The surface covered by this nanobody lay on a PqqD family protein from the Asgard group, where nonpolar side chains from several helices sat beside charged residues on the neighbouring strands and loops. All structures and effects described here came from computation, and none was confirmed by experiment.

Target sequence: MDLDVRPIHSGQRVGLELSRRQIVLKNEEGDTKEVAPLVYVVWRKCNSENTVNDLIEYCVDRTRKSKEFISGIVFDILKDLKNTGFLEY

Starting nanobody: QVQLVESGGGLVQAGGSLRLSCAASGYTFSIASMGWYRQAPGKERELVAGIDFFFDTTYYADSVKGRFTISRDNAKNTVYLQMNSLKPEDTAVYYCAARGVTVNGERYWGQGTQVTVSS

Numbering is sequential along each chain and follows no antibody scheme. At the outset, the binder's CDR2 placed F54 and F55 around target L38, while its CDR3 reached from target E34 to target D80 and L81. Each candidate was built on and compared with the template, meaning the best design up to that point.

The first candidate carried T102→Q in CDR3, where the threonine had rested against target D80. The change was predicted to improve binding, and this candidate became the template. The glutamine only grazed D80, and binder V103 lost its backbone hydrogen bond to the same residue, so the contacts did not explain the gain.

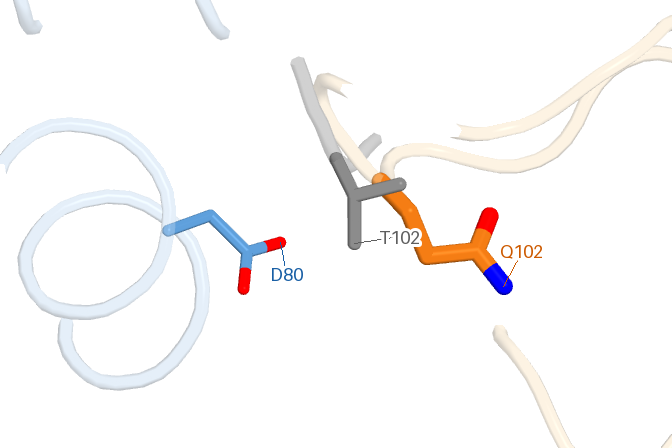
T102→Q beside target D80, with the old side chain in gray, the new one in orange and the target in blue. Here and below, any dashes link polar atoms that lie close in one sampled model; the description keeps to bonds found in a majority of the models.

R99→G removed a CDR3 side chain that had lain against target E34 and formed a salt bridge with it. On this prediction, binding would be much weaker. The binder could no longer be placed reliably on the target. Glycine gave up packing and charge together and may also have loosened the loop, so the cause could not be narrowed to the salt bridge.

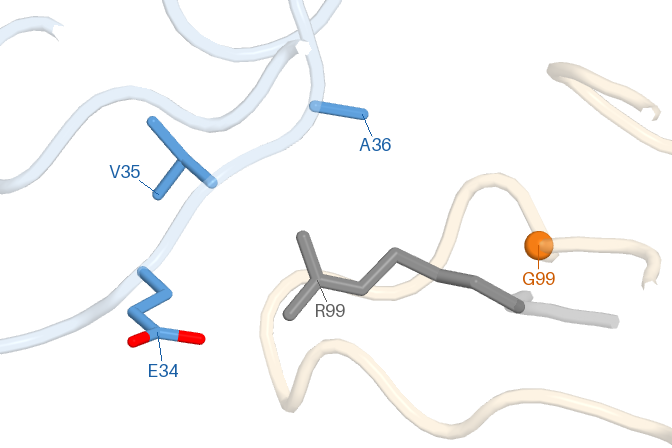
R99→G with target E34, V35 and A36.

In CDR2, F55→L replaced a ring that had nestled among target P37, L38, R62 and T63. The expected effect was a large loss of binding, and no dependable binding arrangement emerged. Leucine is also hydrophobic, which suggested that this site needed the size or flat face of the ring.

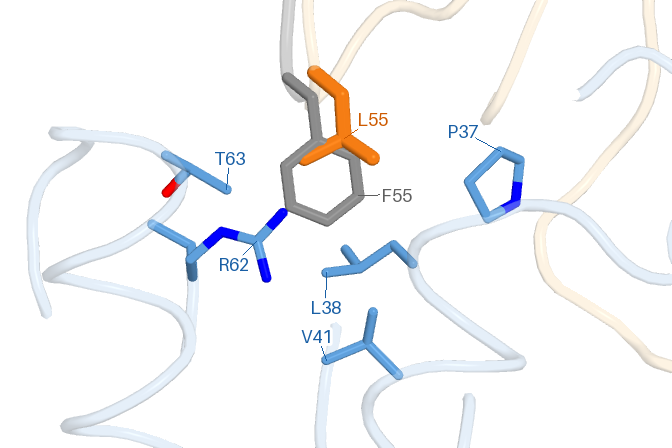
F55→L with target P37, L38, V41, R62 and T63.

V101→L lengthened a CDR3 side chain that had touched target I77. Once it was made, the binder was predicted to grip about as tightly as the template, which was kept. The leucine met target L38, V39 and I73, while binder V103 reached target V35 and recovered its backbone hydrogen bond to target D80. One set of nonpolar contacts had apparently been traded for another of similar worth.

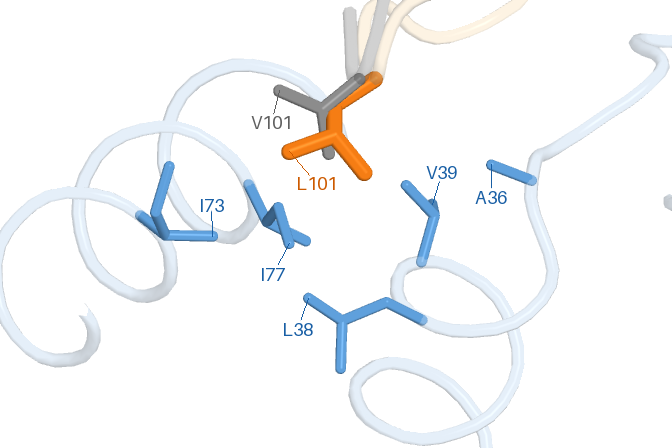
V101→L with target A36, L38, V39, I73 and I77.

S30→G altered CDR1, where the serine had brushed target F69 and I73. The candidate was flagged for lower predicted affinity. Glycine kept only a faint contact with I73, although binder V103 regained its backbone hydrogen bond to target D80. These small shifts hardly explained the loss, and a more flexible CDR1 was one possible cause.

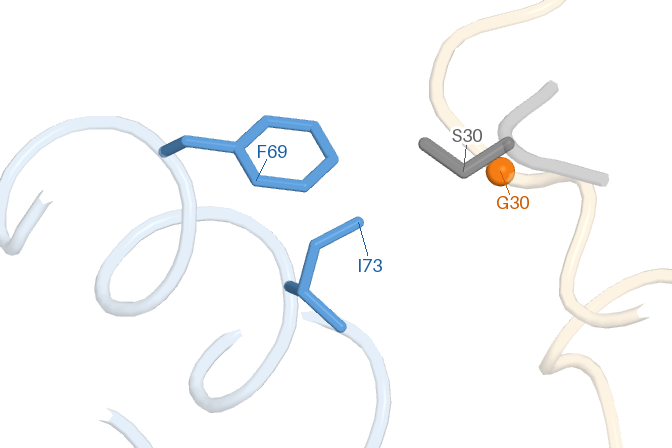
S30→G with target F69 and I73.

T57→W put a large ring at a CDR2 position that had made no consistent contact with the target. The computed call was that binding went down. The tryptophan did reach target P37, but fitting so much bulk there may have cost more than the contact returned.

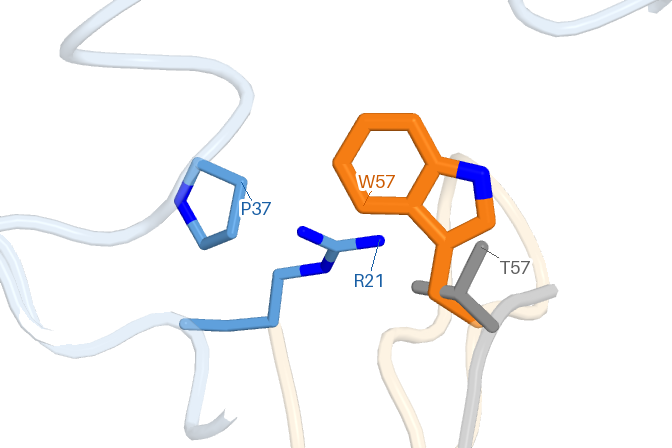
T57→W with target R21 and P37.

F29→S/R99→L paired a change in CDR1, where F29 had no lasting target contact, with one in CDR3, where R99 had both packed and paired its charge with target E34. Considered together, they left predicted binding about where it was, and neither was kept. S29 also stayed off the target, while L99 lay along target E34, V35 and A36, and binder V103 picked up target F86. Set beside the glycine result, this suggested that packing at position 99 could stand in for the salt bridge, though the leucine was not tested alone.

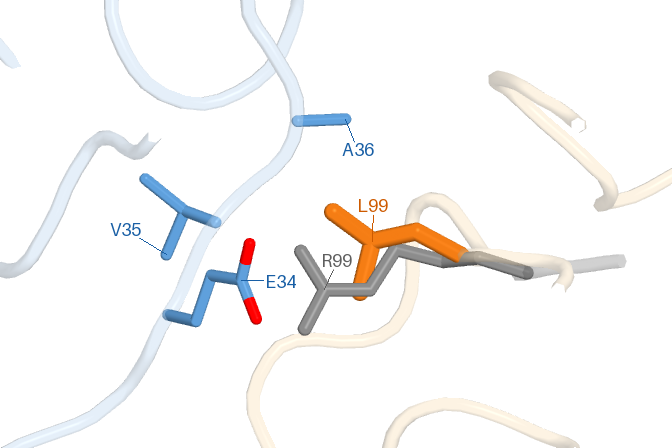
R99→L with target E34, V35 and A36.

Q102→L exchanged the CDR3 glutamine, which had lightly touched target D80, for a nonpolar residue. According to the prediction, this would weaken binding. The leucine settled against target D76. With acidic residues close by, the position probably suited a polar amide better than a hydrocarbon.

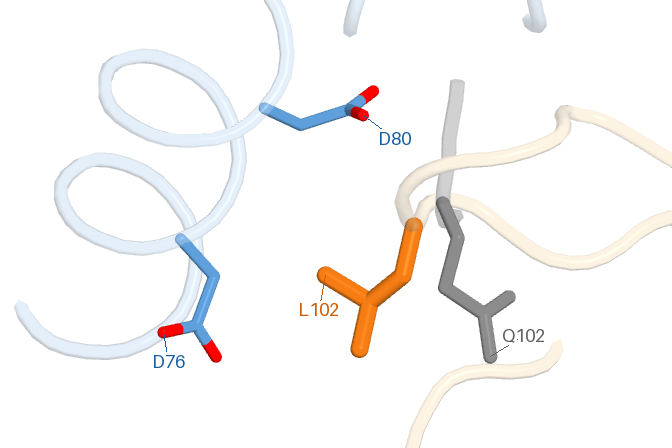
Q102→L with target D76 and D80.

G100→L/V101→L changed adjacent CDR3 residues, of which the glycine had no regular target contact and the valine had leaned on target I77. The predicted effect was stronger binding, and both changes joined Q102 in the template. L100 skimmed target A36, L101 met target L38, V39 and I73, and the backbone hydrogen bond from binder V103 to target D80 returned. Since V101→L alone had made little difference, the gain seemed to require L100, by itself or with its neighbour, perhaps because replacing glycine steadied the loop.

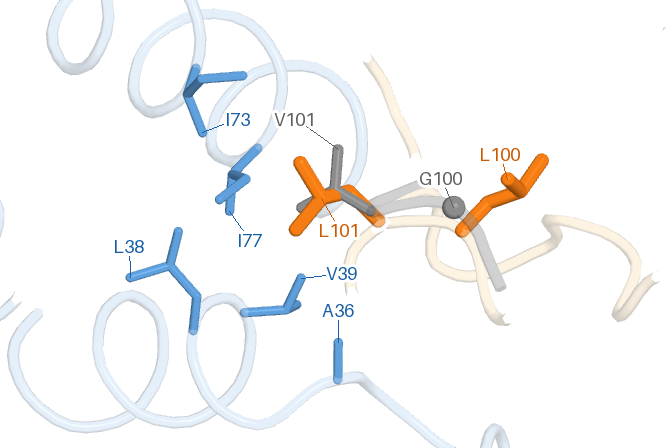
G100→L/V101→L with target A36, L38, V39, I73 and I77.

Y59→L replaced a CDR2 tyrosine that had lain across target R20 and R21. With it in place, the binder was expected to hold about as firmly as the template, so the tyrosine stayed. Leucine touched only R21. Binder T58 gained a backbone hydrogen bond to that arginine, while binder N104 lost its hydrogen bond to target K33, and these shifts may have roughly cancelled.

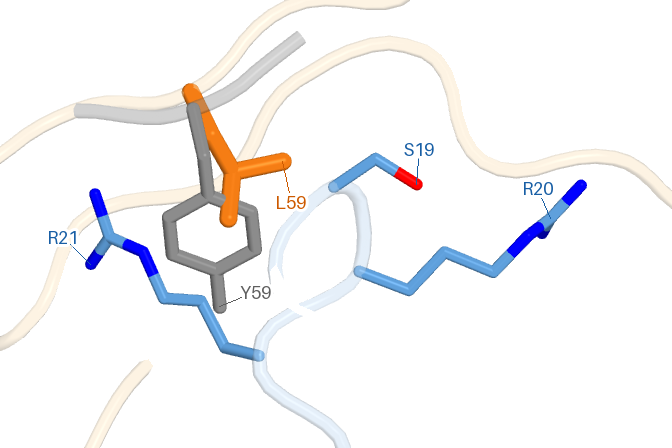
Y59→L with target S19, R20 and R21.

L101→F introduced a ring where the CDR3 leucine had fitted against target L38, V39 and I73. Predicted affinity was marked sharply down. The phenylalanine kept L38 and I73 but exchanged V39 for target I77. Elsewhere, binder F54 gained target T63 and I70, and binder V103 lost target T84. Shifts in both loops suggested that the ring was too bulky to fit without reseating the binder.

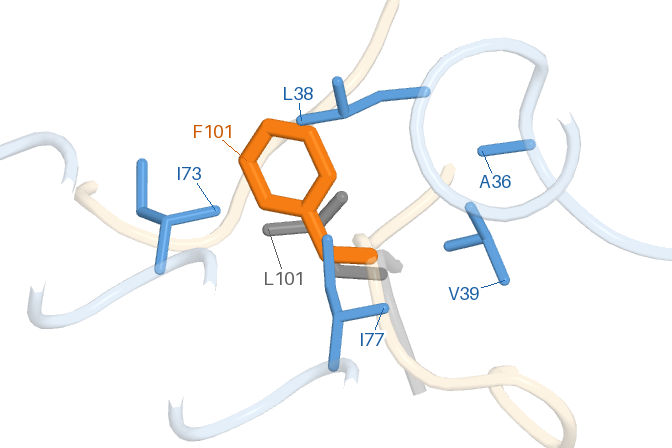
L101→F with target A36, L38, V39, I73 and I77.

T57→D placed a negative charge in CDR2, where the threonine now just reached target R21. Here the prediction was that binding went up, and the change entered the template. The aspartate formed a salt bridge with R21. A small residue of complementary charge seemed to suit this spot in a way that the bulky tryptophan had not.

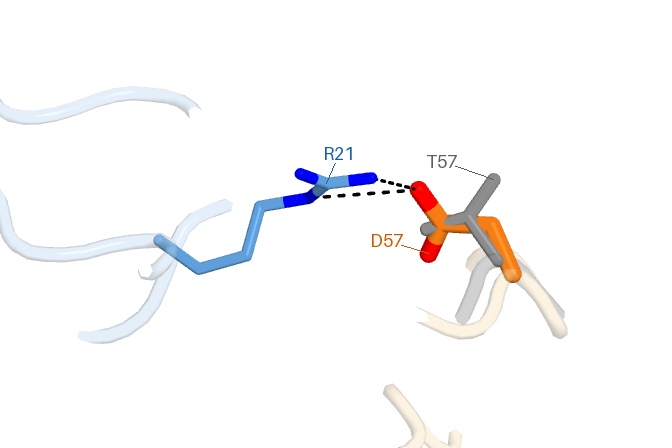
T57→D with target R21.

V103→W enlarged a CDR3 residue that had been surrounded by target K33, V35, D80, L81, T84 and F86, with a backbone hydrogen bond to D80. The change worsened modelled binding greatly. The tryptophan made only glancing contact with target K33 and E34. The pocket that had held valine was probably too small for an indole ring, which would have forced this part of the loop out.

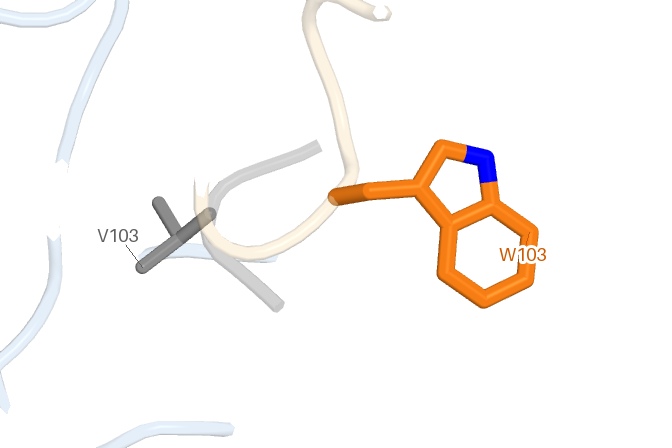
Close-up of V103→W in the binder.

R99→E/N104→T altered two polar CDR3 residues. R99 had formed a salt bridge with target E34, rested on E34 and A36, and hydrogen-bonded to the target backbone at R21 and V35, while N104 had hydrogen-bonded to target K33. The expected result was far weaker binding, and the complex could not be modelled with confidence. Repulsion between the new glutamate and target E34 was a plausible cause, but the effects of the two changes could not be separated.

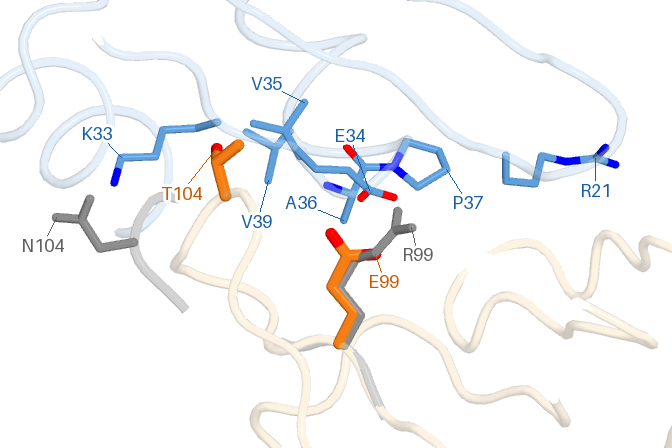
R99→E/N104→T with target R21, K33, E34, V35 and A36.

F53→E put an acid in place of a CDR2 ring that had only grazed target K65. After this change, the binder was predicted to grip far more loosely than the template, and its position on the target became uncertain. So light a contact did not account for the loss. The ring may have supported the shape of the loop that presented binder F54 and F55.

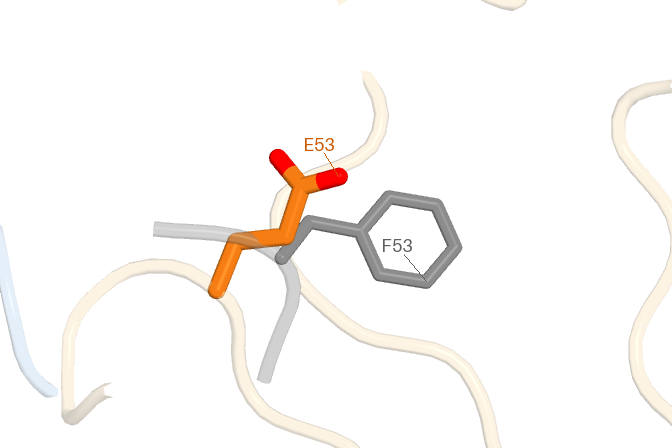
Close-up of F53→E in the binder.

L101→Q brought a polar amide to the CDR3 position that had contacted target L38, V39 and I73. The prediction flagged affinity as lower. Glutamine lay against target L38 and I77. Binder F54 traded target F69 for C59 and T63, and binder S30 closed on target I73, while binder L47 and F55 lost target R20 and R62, respectively. Burying an amide against a nonpolar patch was probably unfavorable, and the binder appeared to shift in response.

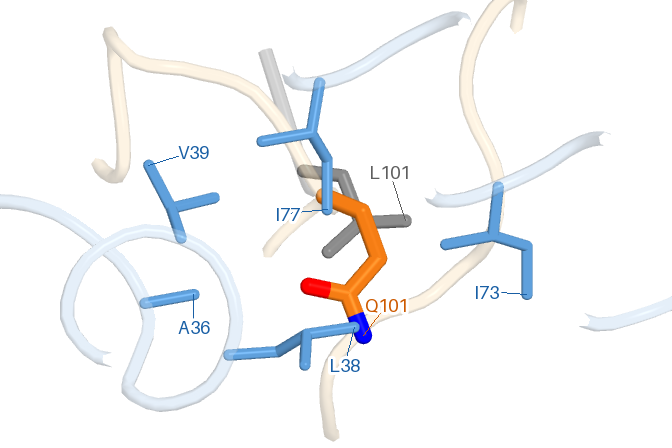
L101→Q with target A36, L38, V39, I73 and I77.

F54→Q/L101→F changed CDR2 and CDR3 where they shared a nonpolar patch. F54 had covered target L38, F69 and I73, and L101 had covered target L38, V39 and I73. The computed call was a steep fall in binding, with no trustworthy placement of the binder. L101→F had already been very damaging in an earlier template, so the cost of F54→Q itself remained unknown.

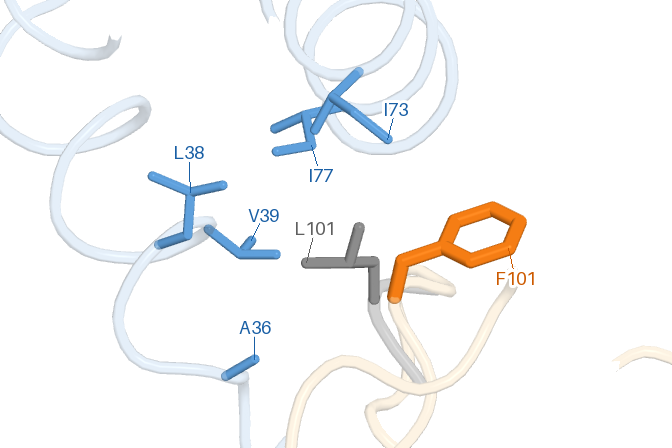
L101→F with target A36, L38, V39, I73 and I77.

S30→I added a branched nonpolar side chain in CDR1, where the serine had been in faint contact with target I73. It left predicted binding essentially unchanged and was not adopted. The isoleucine pressed against I73, but binder R99 lost its hydrogen bond to the backbone of target V35, and binder L101 lost target L38. The gain in CDR1 may have been offset by the losses in CDR3.

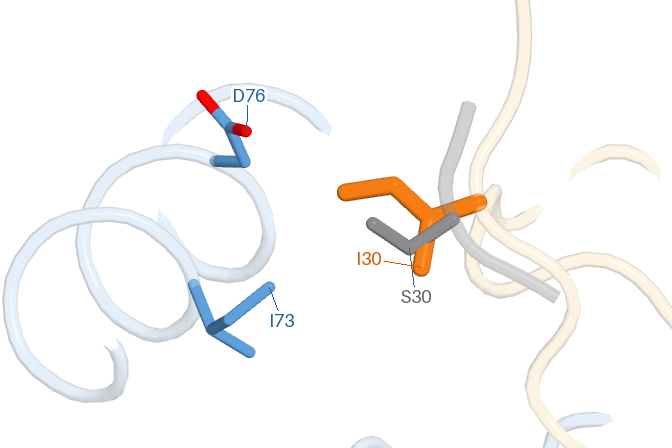
S30→I with target I73 and D76.

The best design overall carried T57→D/G100→L/V101→L/T102→Q. Its interface was modelled with confidence, and its predicted binding was far better than that of the starting nanobody.

Final sequence: QVQLVESGGGLVQAGGSLRLSCAASGYTFSIASMGWYRQAPGKERELVAGIDFFFDDTYYADSVKGRFTISRDNAKNTVYLQMNSLKPEDTAVYYCAARLLQVNGERYWGQGTQVTVSS

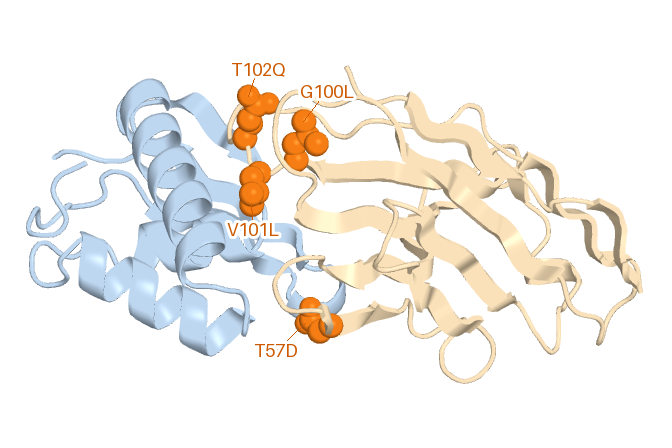
The whole final complex, with the target in pale blue, the binder in pale orange and the side chains that differ from the start as orange spheres.

The predictions favored a binder that covered the target's nonpolar surface with side chains of closely matched size. Binder F54 and F55 supplied rings around target L38, and leucine was no substitute at position 55. Position 101 suited a medium aliphatic residue, with leucine reaching target L38, V39 and I73, and position 103 suited a compact valine in the pocket by target V35, L81 and F86. Leucine at 100, tested only together with L101, and glutamine at 102 were also favored despite making little contact.

Around that core, the favored design matched the target's charges, pairing binder D56 with target K65, binder D57 with target R21, and binder R99 and R107 with target E34. Binder N104 hydrogen-bonded to target K33, and binder L47 and Y59 lay against target R20. Leucine was tolerated at 59 and, alongside F29→S, at 99. The binder changes that the predictions argued against were large rings at 57, 101 or 103, glycine at 30 or 99, glutamine at 101, leucine at 102, glutamate at 53, and the pair R99→E/N104→T.